Substitutions in a minibinder against holo-[acyl-carrier-protein] synthase

The starting design is a 72-residue minibinder with three helices, modelled with its third helix lying against holo-[acyl-carrier-protein] synthase. All structures and outcomes here are a structural model's predictions, plausible but untested by experiment.

Target sequence: MVIGIGIDLVQISRFEQAATRHGARLLNRLFTGAEQARLRHYRSPGRHLAARFAAKEAAFKALRTGWGQGVVWQDVEIVGGGREPSSVVLSGRARDVAACLGITQMLVTLTHDGDYAMACVVATDGR

Starting binder sequence: HLSKAEREADLKELNAQYEELKARYEKMDKDSPNGQAAARIIKKIDAVLAEPEVDLDEHALLLIDLKIAVSQ

Structure prediction before any mutation:
Amino acid sequence: MVIGIGIDLVQISRFEQAATRHGARLLNRLFTGAEQARLRHYRSPGRHLAARFAAKEAAFKALRTGWGQGVVWQDVEIVGGGREPSSVVLSGRARDVAACLGITQMLVTLTHDGDYAMACVVATDGR
Amino acid sequence: HLSKAEREADLKELNAQYEELKARYEKMDKDSPNGQAAARIIKKIDAVLAEPEVDLDEHALLLIDLKIAVSQ
Repeated sequence: MVIGIGIDLVQISRFEQAATRHGARLLNRLFTGAEQARLRHYRSPGRHLAARFAAKEAAFKALRTGWGQGVVWQDVEIVGGGREPSSVVLSGRARDVAACLGITQMLVTLTHDGDYAMACVVATDGR
Repeated sequence: HLSKAEREADLKELNAQYEELKARYEKMDKDSPNGQAAARIIKKIDAVLAEPEVDLDEHALLLIDLKIAVSQ
């Protein structure tokens, strides 16, 4: 059964400007070390970061709560991508919130076209 | 690094975004979980704006948080 759904659209150029302006403080707030390390070898990391940011935002929307419950951006990790399917890994308070809602699976898809990246997340109980 | 003029322009833009998001907050059910989260984030933004030197990075990051809270 679908427990939640989230969608988000991110303007790549605006995200890239924010990343340049705020630097490591923004990146370290939004992304895990593993996420940042994975994207470091891409020639245009900003586009890939924007898509993952959209996916993290979509995941938060699919959870429908947790922001005021102490869930932080790094509790939601987007893994895979490129030649492999992307997936969502929850940790910390985000995992606790998902468990309380009966969520056992979070499906994600990402796309980009022009100056926009988009992600959709579906949270399910695996049935 | 930003010049003084660039800092003032950035702060003006961030505050314009802040006012827009606060308007969305005022229309929310403030007792809802998202309404309570938005209220706490607004309190944090106000604290940032109250400092002698406004931390523009923190202001921008809190606006990202607030946008999610008021979008639900």

At one end of the interface, the binder's acidic residues meet the target's arginines. Binder D10 forms a salt bridge with target R21, binder D55, D57 and E58 pair with target R25, and E58 also reaches target R29. Binder D57 hydrogen-bonds to target H22, and binder A60 rests against that histidine.

Further along helix 3, binder L61 lies against target L26 and R29, and binder I64 against target F53 and W73. Binder D65 hydrogen-bonds to target W73 and the backbone of W67. Binder I68 touches target E57 and W73, and binder Q72 meets target K61.

Each round makes substitutions in the binder and compares the result with the parent, the best design so far.

1. How does the design respond to A37E and D57E? Predicted affinity decreases sharply, and the model cannot place the variant reliably. In the parent, binder A37 in helix 2 only grazes target G68, while binder D57 engages target H22 and R25. Glutamate keeps the charge at 57 but adds a carbon, which may upset the local fit, though A37E could also be responsible. The starting design remains the parent.

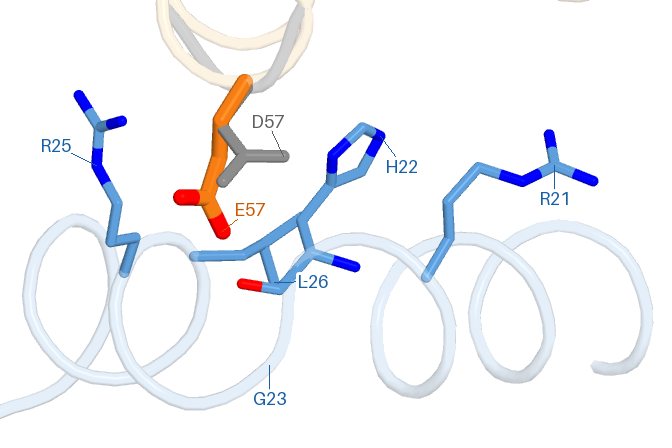
D57E overlaid on the parent's pose near target R21, H22, R25 and L26, with the old side chain gray, the new one orange and target residues blue. Dashes in these pictures mark polar contacts in a single prediction; the text follows the consensus of the predictions, so the two can differ.

2. What follows from L56E, L61F and D65E, all in helix 3? The variant scores far below the parent and is dropped, with no dependable binding pose. Binder L56 has little contact with target H22, but L61 fits against target L26 and R29, and D65 bonds to both target tryptophans. Phenylalanine might crowd the space at 61, although the three substitutions cannot be judged separately.

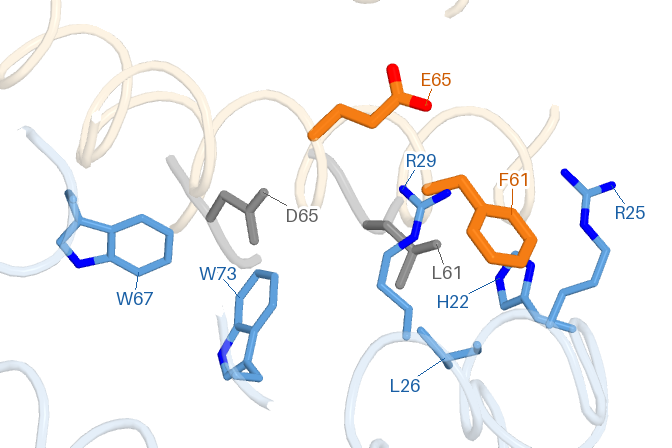
L61F and D65E with target L26, R29, W67 and W73.

3. Where do D57Q and I64L leave the design? They leave it far below the parent, its placement uncertain, and neither is kept. Glutamine lacks the charge that binder D57 offers target R25. Leucine is as hydrophobic as isoleucine but branches differently, so it may fit target F53 and W73 less well. Either could contribute.

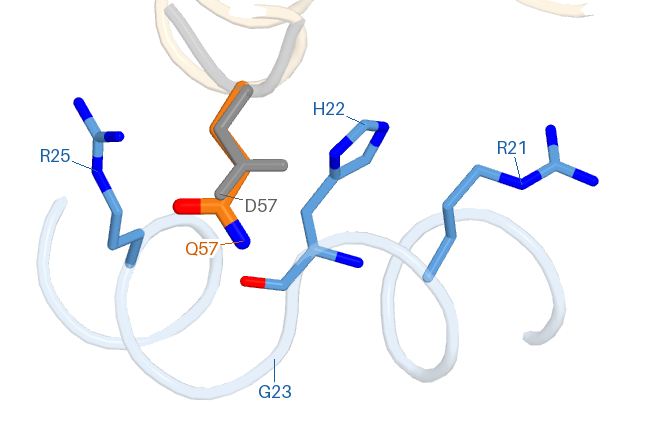
D57Q overlaid on the parent's pose beside target R21, H22 and R25.

4. What is the effect of L56N with I68Y? Predicted affinity decreases, so the parent stays. Binder position 56 only brushes target H22, before and after. At binder position 68, tyrosine keeps the contact with target W73, gives up target E57, reaches target F60 and W67, and hydrogen-bonds to the backbone of target T65. These new contacts do not explain the decline, and they show that a richer-looking interface need not score higher.

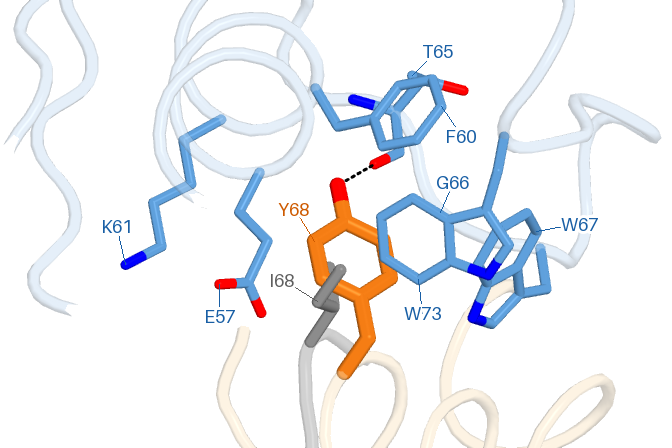
I68Y among target E57, F60, T65, W67 and W73.

5. How do D57K and Q72E fare together? They score far below the parent and are discarded, as the model finds no convincing pose. Lysine at binder position 57 puts a positive charge where aspartate pairs with target R25, making repulsion a plausible cause. Glutamate at the binder's last position could in principle attract target K61, which Q72 touches, but no such pairing can be confirmed.

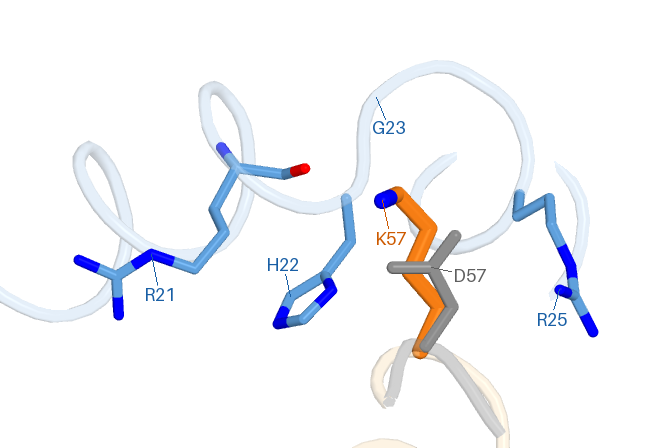
D57K overlaid on the parent's pose near target R21, H22 and R25.

6. What happens with D10N and I68D? A large decrease in predicted affinity rules out the pair, and the binding pose becomes doubtful. Asparagine cannot make the salt bridge between binder D10 and target R21. Aspartate at binder position 68 replaces a hydrophobic contact with target W73 and brings a negative charge close to target E57. That looks the likelier problem, though it is not isolated.

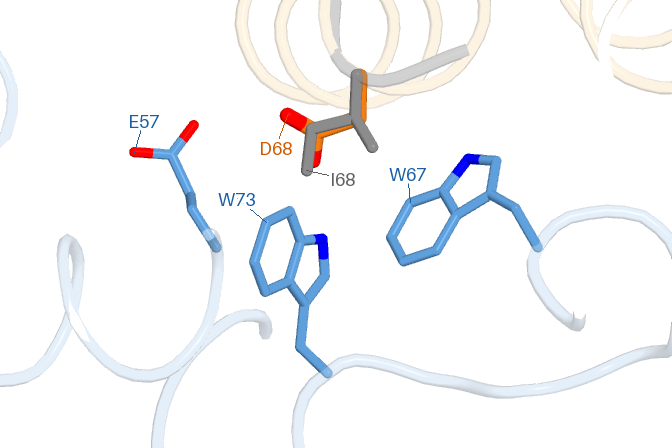
I68D overlaid on the parent's pose with target E57, W67 and W73.

7. What do D57S and D65Y do? The variant falls far below the parent, cannot be positioned with confidence, and is set aside. Serine at binder position 57 offers less surface to target H22 and R25, and no charge. Tyrosine at binder position 65 puts a bulky ring where a small carboxylate bonds to target W73 and the W67 backbone. Both ends of the interface may suffer.

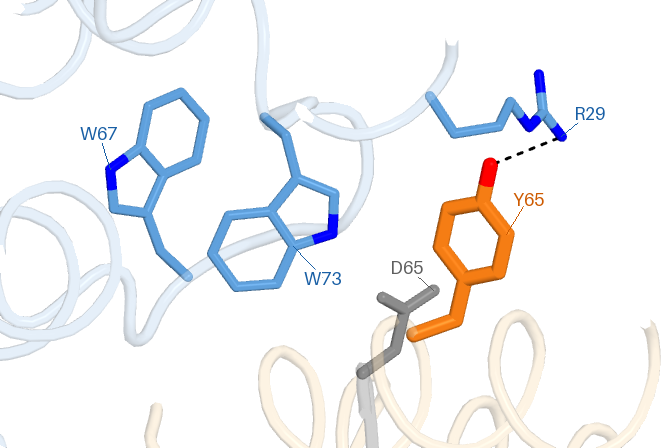
D65Y beside target R29, W67 and W73.

8. How does Q17E with D57Q compare with the parent? It scores far below, with no trustworthy pose, and the parent is unchanged. Binder Q17 in helix 1 makes only glancing contact with target R14, whereas D57 is closely involved with target H22 and R25. D57Q has now accompanied a large decrease with different partners, which suggests that glutamine fits poorly here.

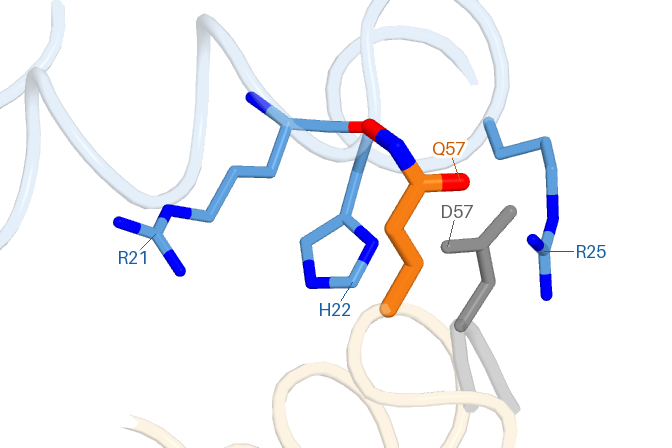
D57Q with target R21, H22 and R25.

9. What comes of R40M, D57V and E58Q? Predicted affinity decreases steeply, the pose is unresolved, and none is retained. Binder R40 in helix 2 lies only lightly against target G68. The other substitutions remove neighbouring negative charges facing target R25 and R29, and valine cannot hydrogen-bond to target H22 through its side chain. Losing so much polar complementarity at once may be the cause.

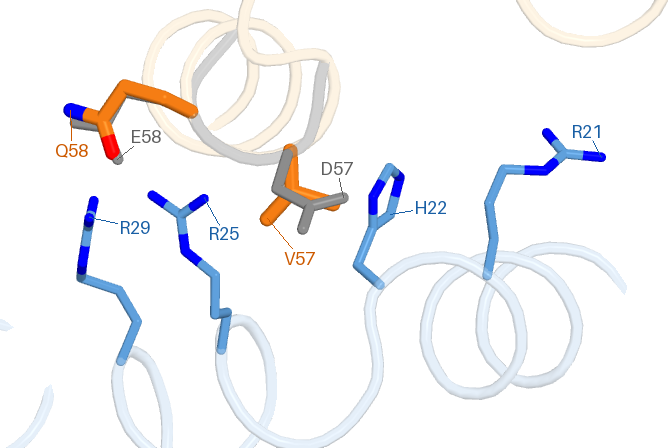
D57V and E58Q overlaid on the parent's pose near target H22, R25 and R29.

10. What results from Q17L and A60M? Predicted affinity is about unchanged, and the parent stays. Binder L17 loses the faint contact with target R14, while M60 rests against target H22 as alanine does. Elsewhere, binder K67 gains a salt bridge with target E57 and binder I68 reaches target F60, but binder E58 loses its bridge to target R29. Binder position 60 appears to have room for a longer side chain.

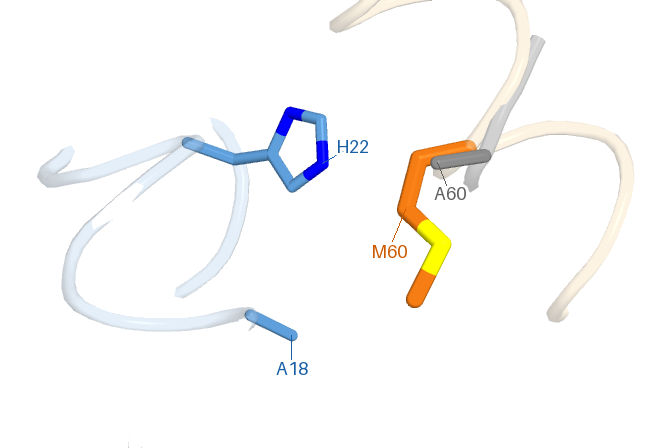
A60M beside target A18 and H22.

11. How does the design fare with D10I and L14Y in helix 1? Predicted affinity increases, and this variant becomes the parent. Binder I10 still lies against target R21, without the salt bridge, and binder E13 now pairs with that arginine. Binder L14 has no lasting target contact, whereas Y14 hydrogen-bonds to target R21 and H22 and leans on the histidine.

Binder D57 loses its close packing with H22, while binder I64 reaches target L30 and I68 reaches target F60. Tyrosine's ring and hydroxyl plausibly suit this polar, aromatic patch, but the gain belongs to the pair.

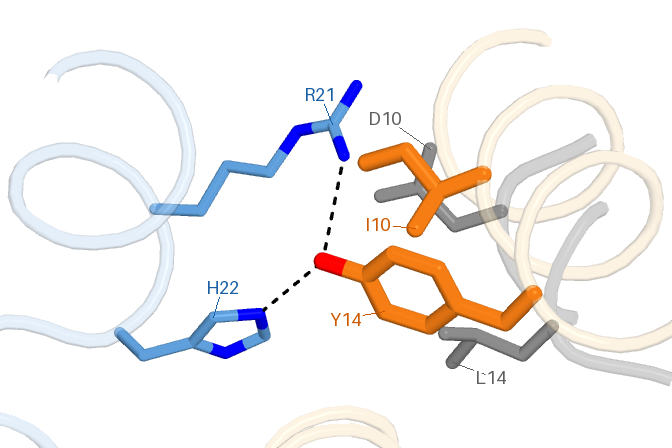
L14Y and D10I with target R21 and H22.

12. What is the outcome of Y14H with D57F? The variant scores far below the new parent and is dropped, with no reliable placement. Histidine at binder position 14 is shorter than tyrosine and may not reach target R21 and H22. Phenylalanine at binder position 57 adds bulk and can supply neither the hydrogen bond to H22 nor the salt bridge with target R25.

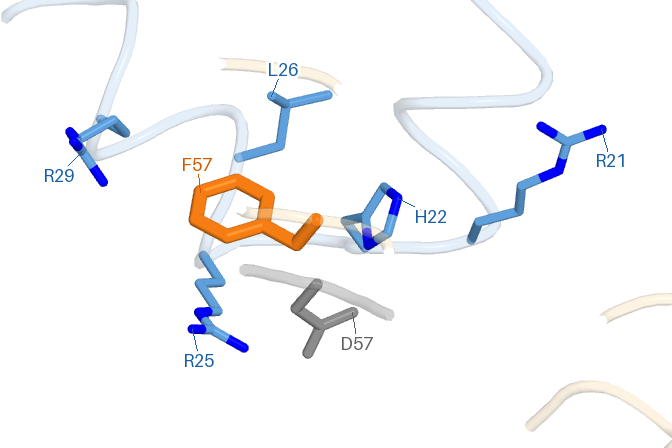
D57F among target R21, H22, R25, L26 and R29.

13. What do L2F, D57T and A60E bring? The variant scores above the parent and takes its place. Binder F2, in the opening loop, lies against target R21, where leucine makes no lasting contact. Binder T57 gives up the salt bridge with target R25 but still touches it, and both hydrogen-bonds to and nestles against target H22. Binder E60 keeps alanine's contact with H22.

Binder L61 trades target R25 for L30, binder P33 shifts from target G68 to T65, and binder A37 meets target W67. A negative charge at 57 is evidently dispensable in this setting, perhaps because threonine remains compact and polar while E60 adds an acid nearby. No substitution can take sole credit.

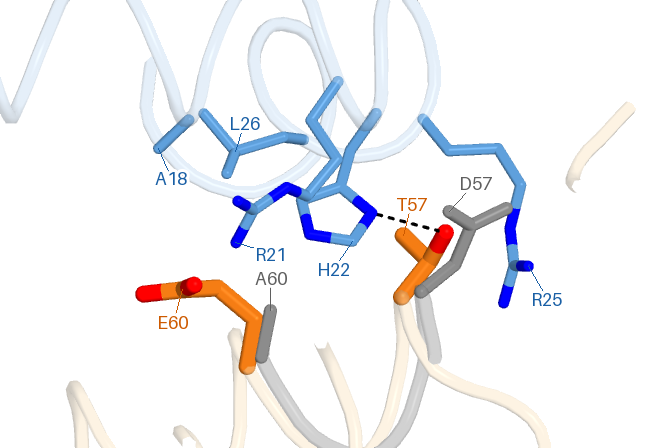
D57T and A60E near target R21, H22, R25 and L26.

14. How do I64M and D65E affect the design? Predicted affinity increases, and both are carried forward. Binder M64 keeps isoleucine's contacts with target L30, F53 and W73 and adds L26, suggesting that a flexible chain fills this hydrophobic patch well. Binder E65 stays against target W67 and exchanges the hydrogen bond to W73 for close contact with it, gaining a backbone hydrogen bond with W67.

The improvement comes despite binder N34 losing a hydrogen bond to the backbone of target R64 and binder A37 leaving W67. D65E also appears in round 2, so a poor combination need not condemn each of its parts.

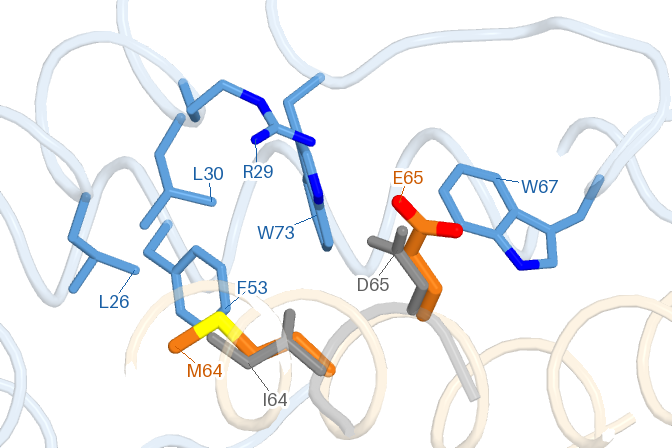
I64M and D65E with target L26, L30, F53, W67 and W73.

15. Where do E13W, P33I and T57L place the variant? It lands below the parent and is not kept. Binder W13 only skims target R14 and R21, losing glutamate's salt bridge with R21. Binder I33 gains contact with target T65. Binder L57 touches target H22, R25 and L26 but loses the hydrogen bond to H22, and binder Y14 no longer leans on that histidine. Binder E60 gains bonds to R21 and H22, which apparently do not make up for the losses.

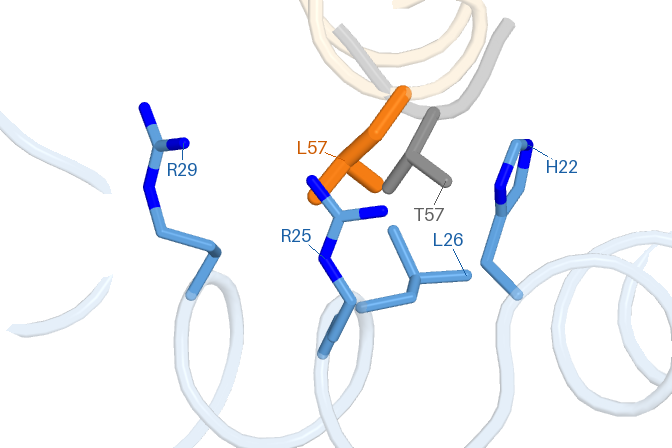
T57L beside target H22, R25, L26 and R29.

16. What happens when P33I is paired with I68V? Predicted affinity holds roughly steady, leaving the parent in place. Binder I33 in helix 2 touches target T65, where proline has no persistent contact. The smaller binder V68 keeps target E57 but exchanges target F60 and W73 for W67, which binder I41 also reaches. These gains and losses may simply balance.

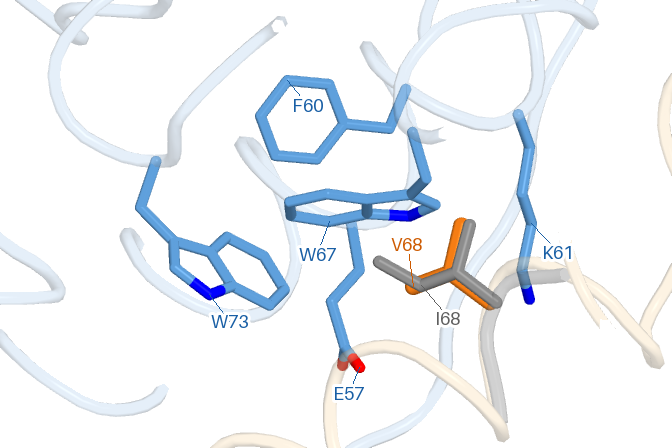
I68V among target E57, F60, W67 and W73.

17. What about K4P together with P33I and I68V? The variant scores about level with the parent, which is retained. Binder I33 again meets target T65, and V68 meets target E57 and W67. Binder position 4, near the start of helix 1, makes no sustained target contact as lysine or proline. Comparison with round 16 suggests that K4P matters little.

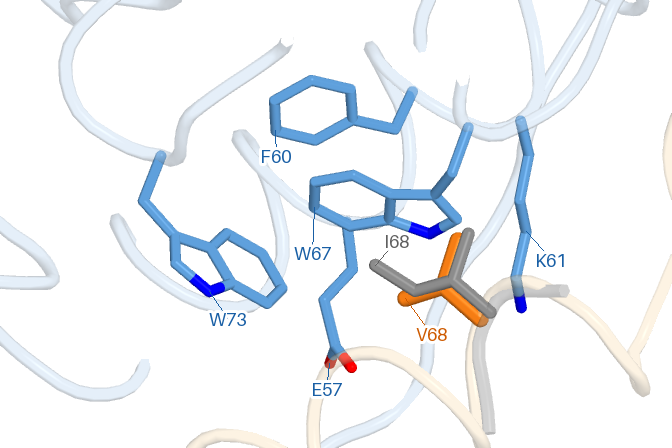
I68V with target E57, F60, K61, W67 and W73.

18. How does the design respond to E13R and E60P? Predicted affinity decreases greatly, with no credible pose, and both are rejected. Arginine at binder position 13 replaces a salt bridge to target R21 with a like charge. Proline at binder position 60, beside target H22, lacks a backbone hydrogen-bond donor and may distort helix 3. Either could unsettle the interface.

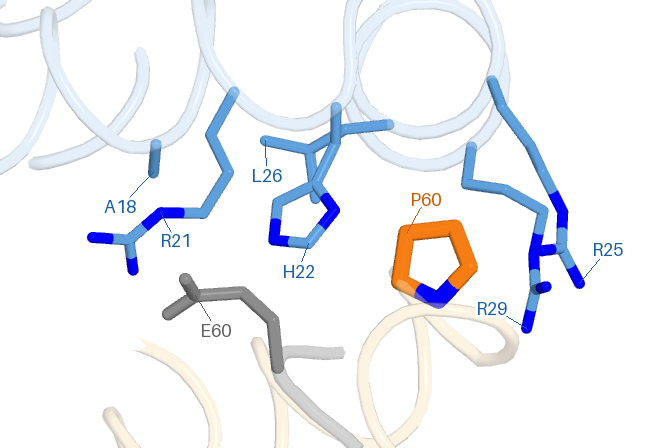
E60P overlaid on the parent's pose near target A18, R21, H22 and R25.

The best design overall comes from round 14 and carries L2F, D10I, L14Y, D57T, A60E, I64M and D65E. It scores far above the starting design, and its interface is predicted with confidence.

Final binder sequence: HFSKAEREAILKEYNAQYEELKARYEKMDKDSPNGQAAARIIKKIDAVLAEPEVDLTEHELLLMELKIAVSQ

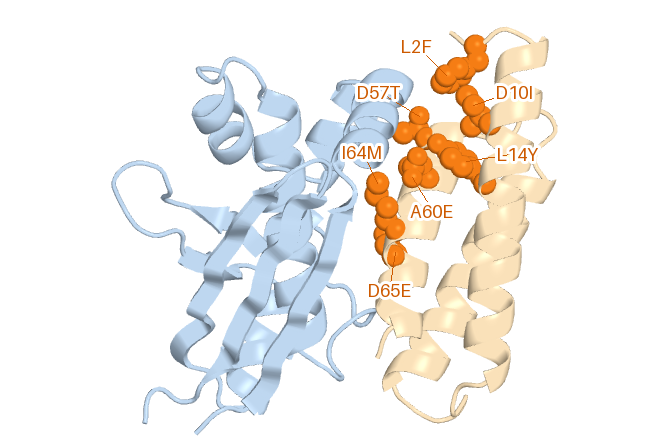
The whole final complex, with the target pale blue, the binder pale orange and side chains that differ from the start as orange spheres.

The predictions favor a binder that covers the target's hydrophobic patch while complementing the basic residues beside it. In helix 3, binder L61, M64 and I68 supply aliphatic side chains to target L26, L30, F53, F60 and W73, with valine apparently tolerated at 68. Binder E65 lies against target W67 and W73, and binder R40 hydrogen-bonds to the backbone of target G68.

On the basic side, the predictions favor acids at binder positions 13, 55 and 58, facing target R21, R25 and R29 respectively. Binder F2 and I10 provide nonpolar surface for R21, and Y14 bonds to both R21 and target H22. Binder position 57 does best with aspartate or threonine, both compact and able to hydrogen-bond to H22, while position 60 accepts alanine, methionine or glutamate.

Because the substitutions come in groups, the cautions are provisional. The predictions argue against positive charges facing the target's arginines, long or purely hydrophobic side chains at binder position 57, aromatic rings at 61, 65 or 68, an acid at 68, and proline within helix 3.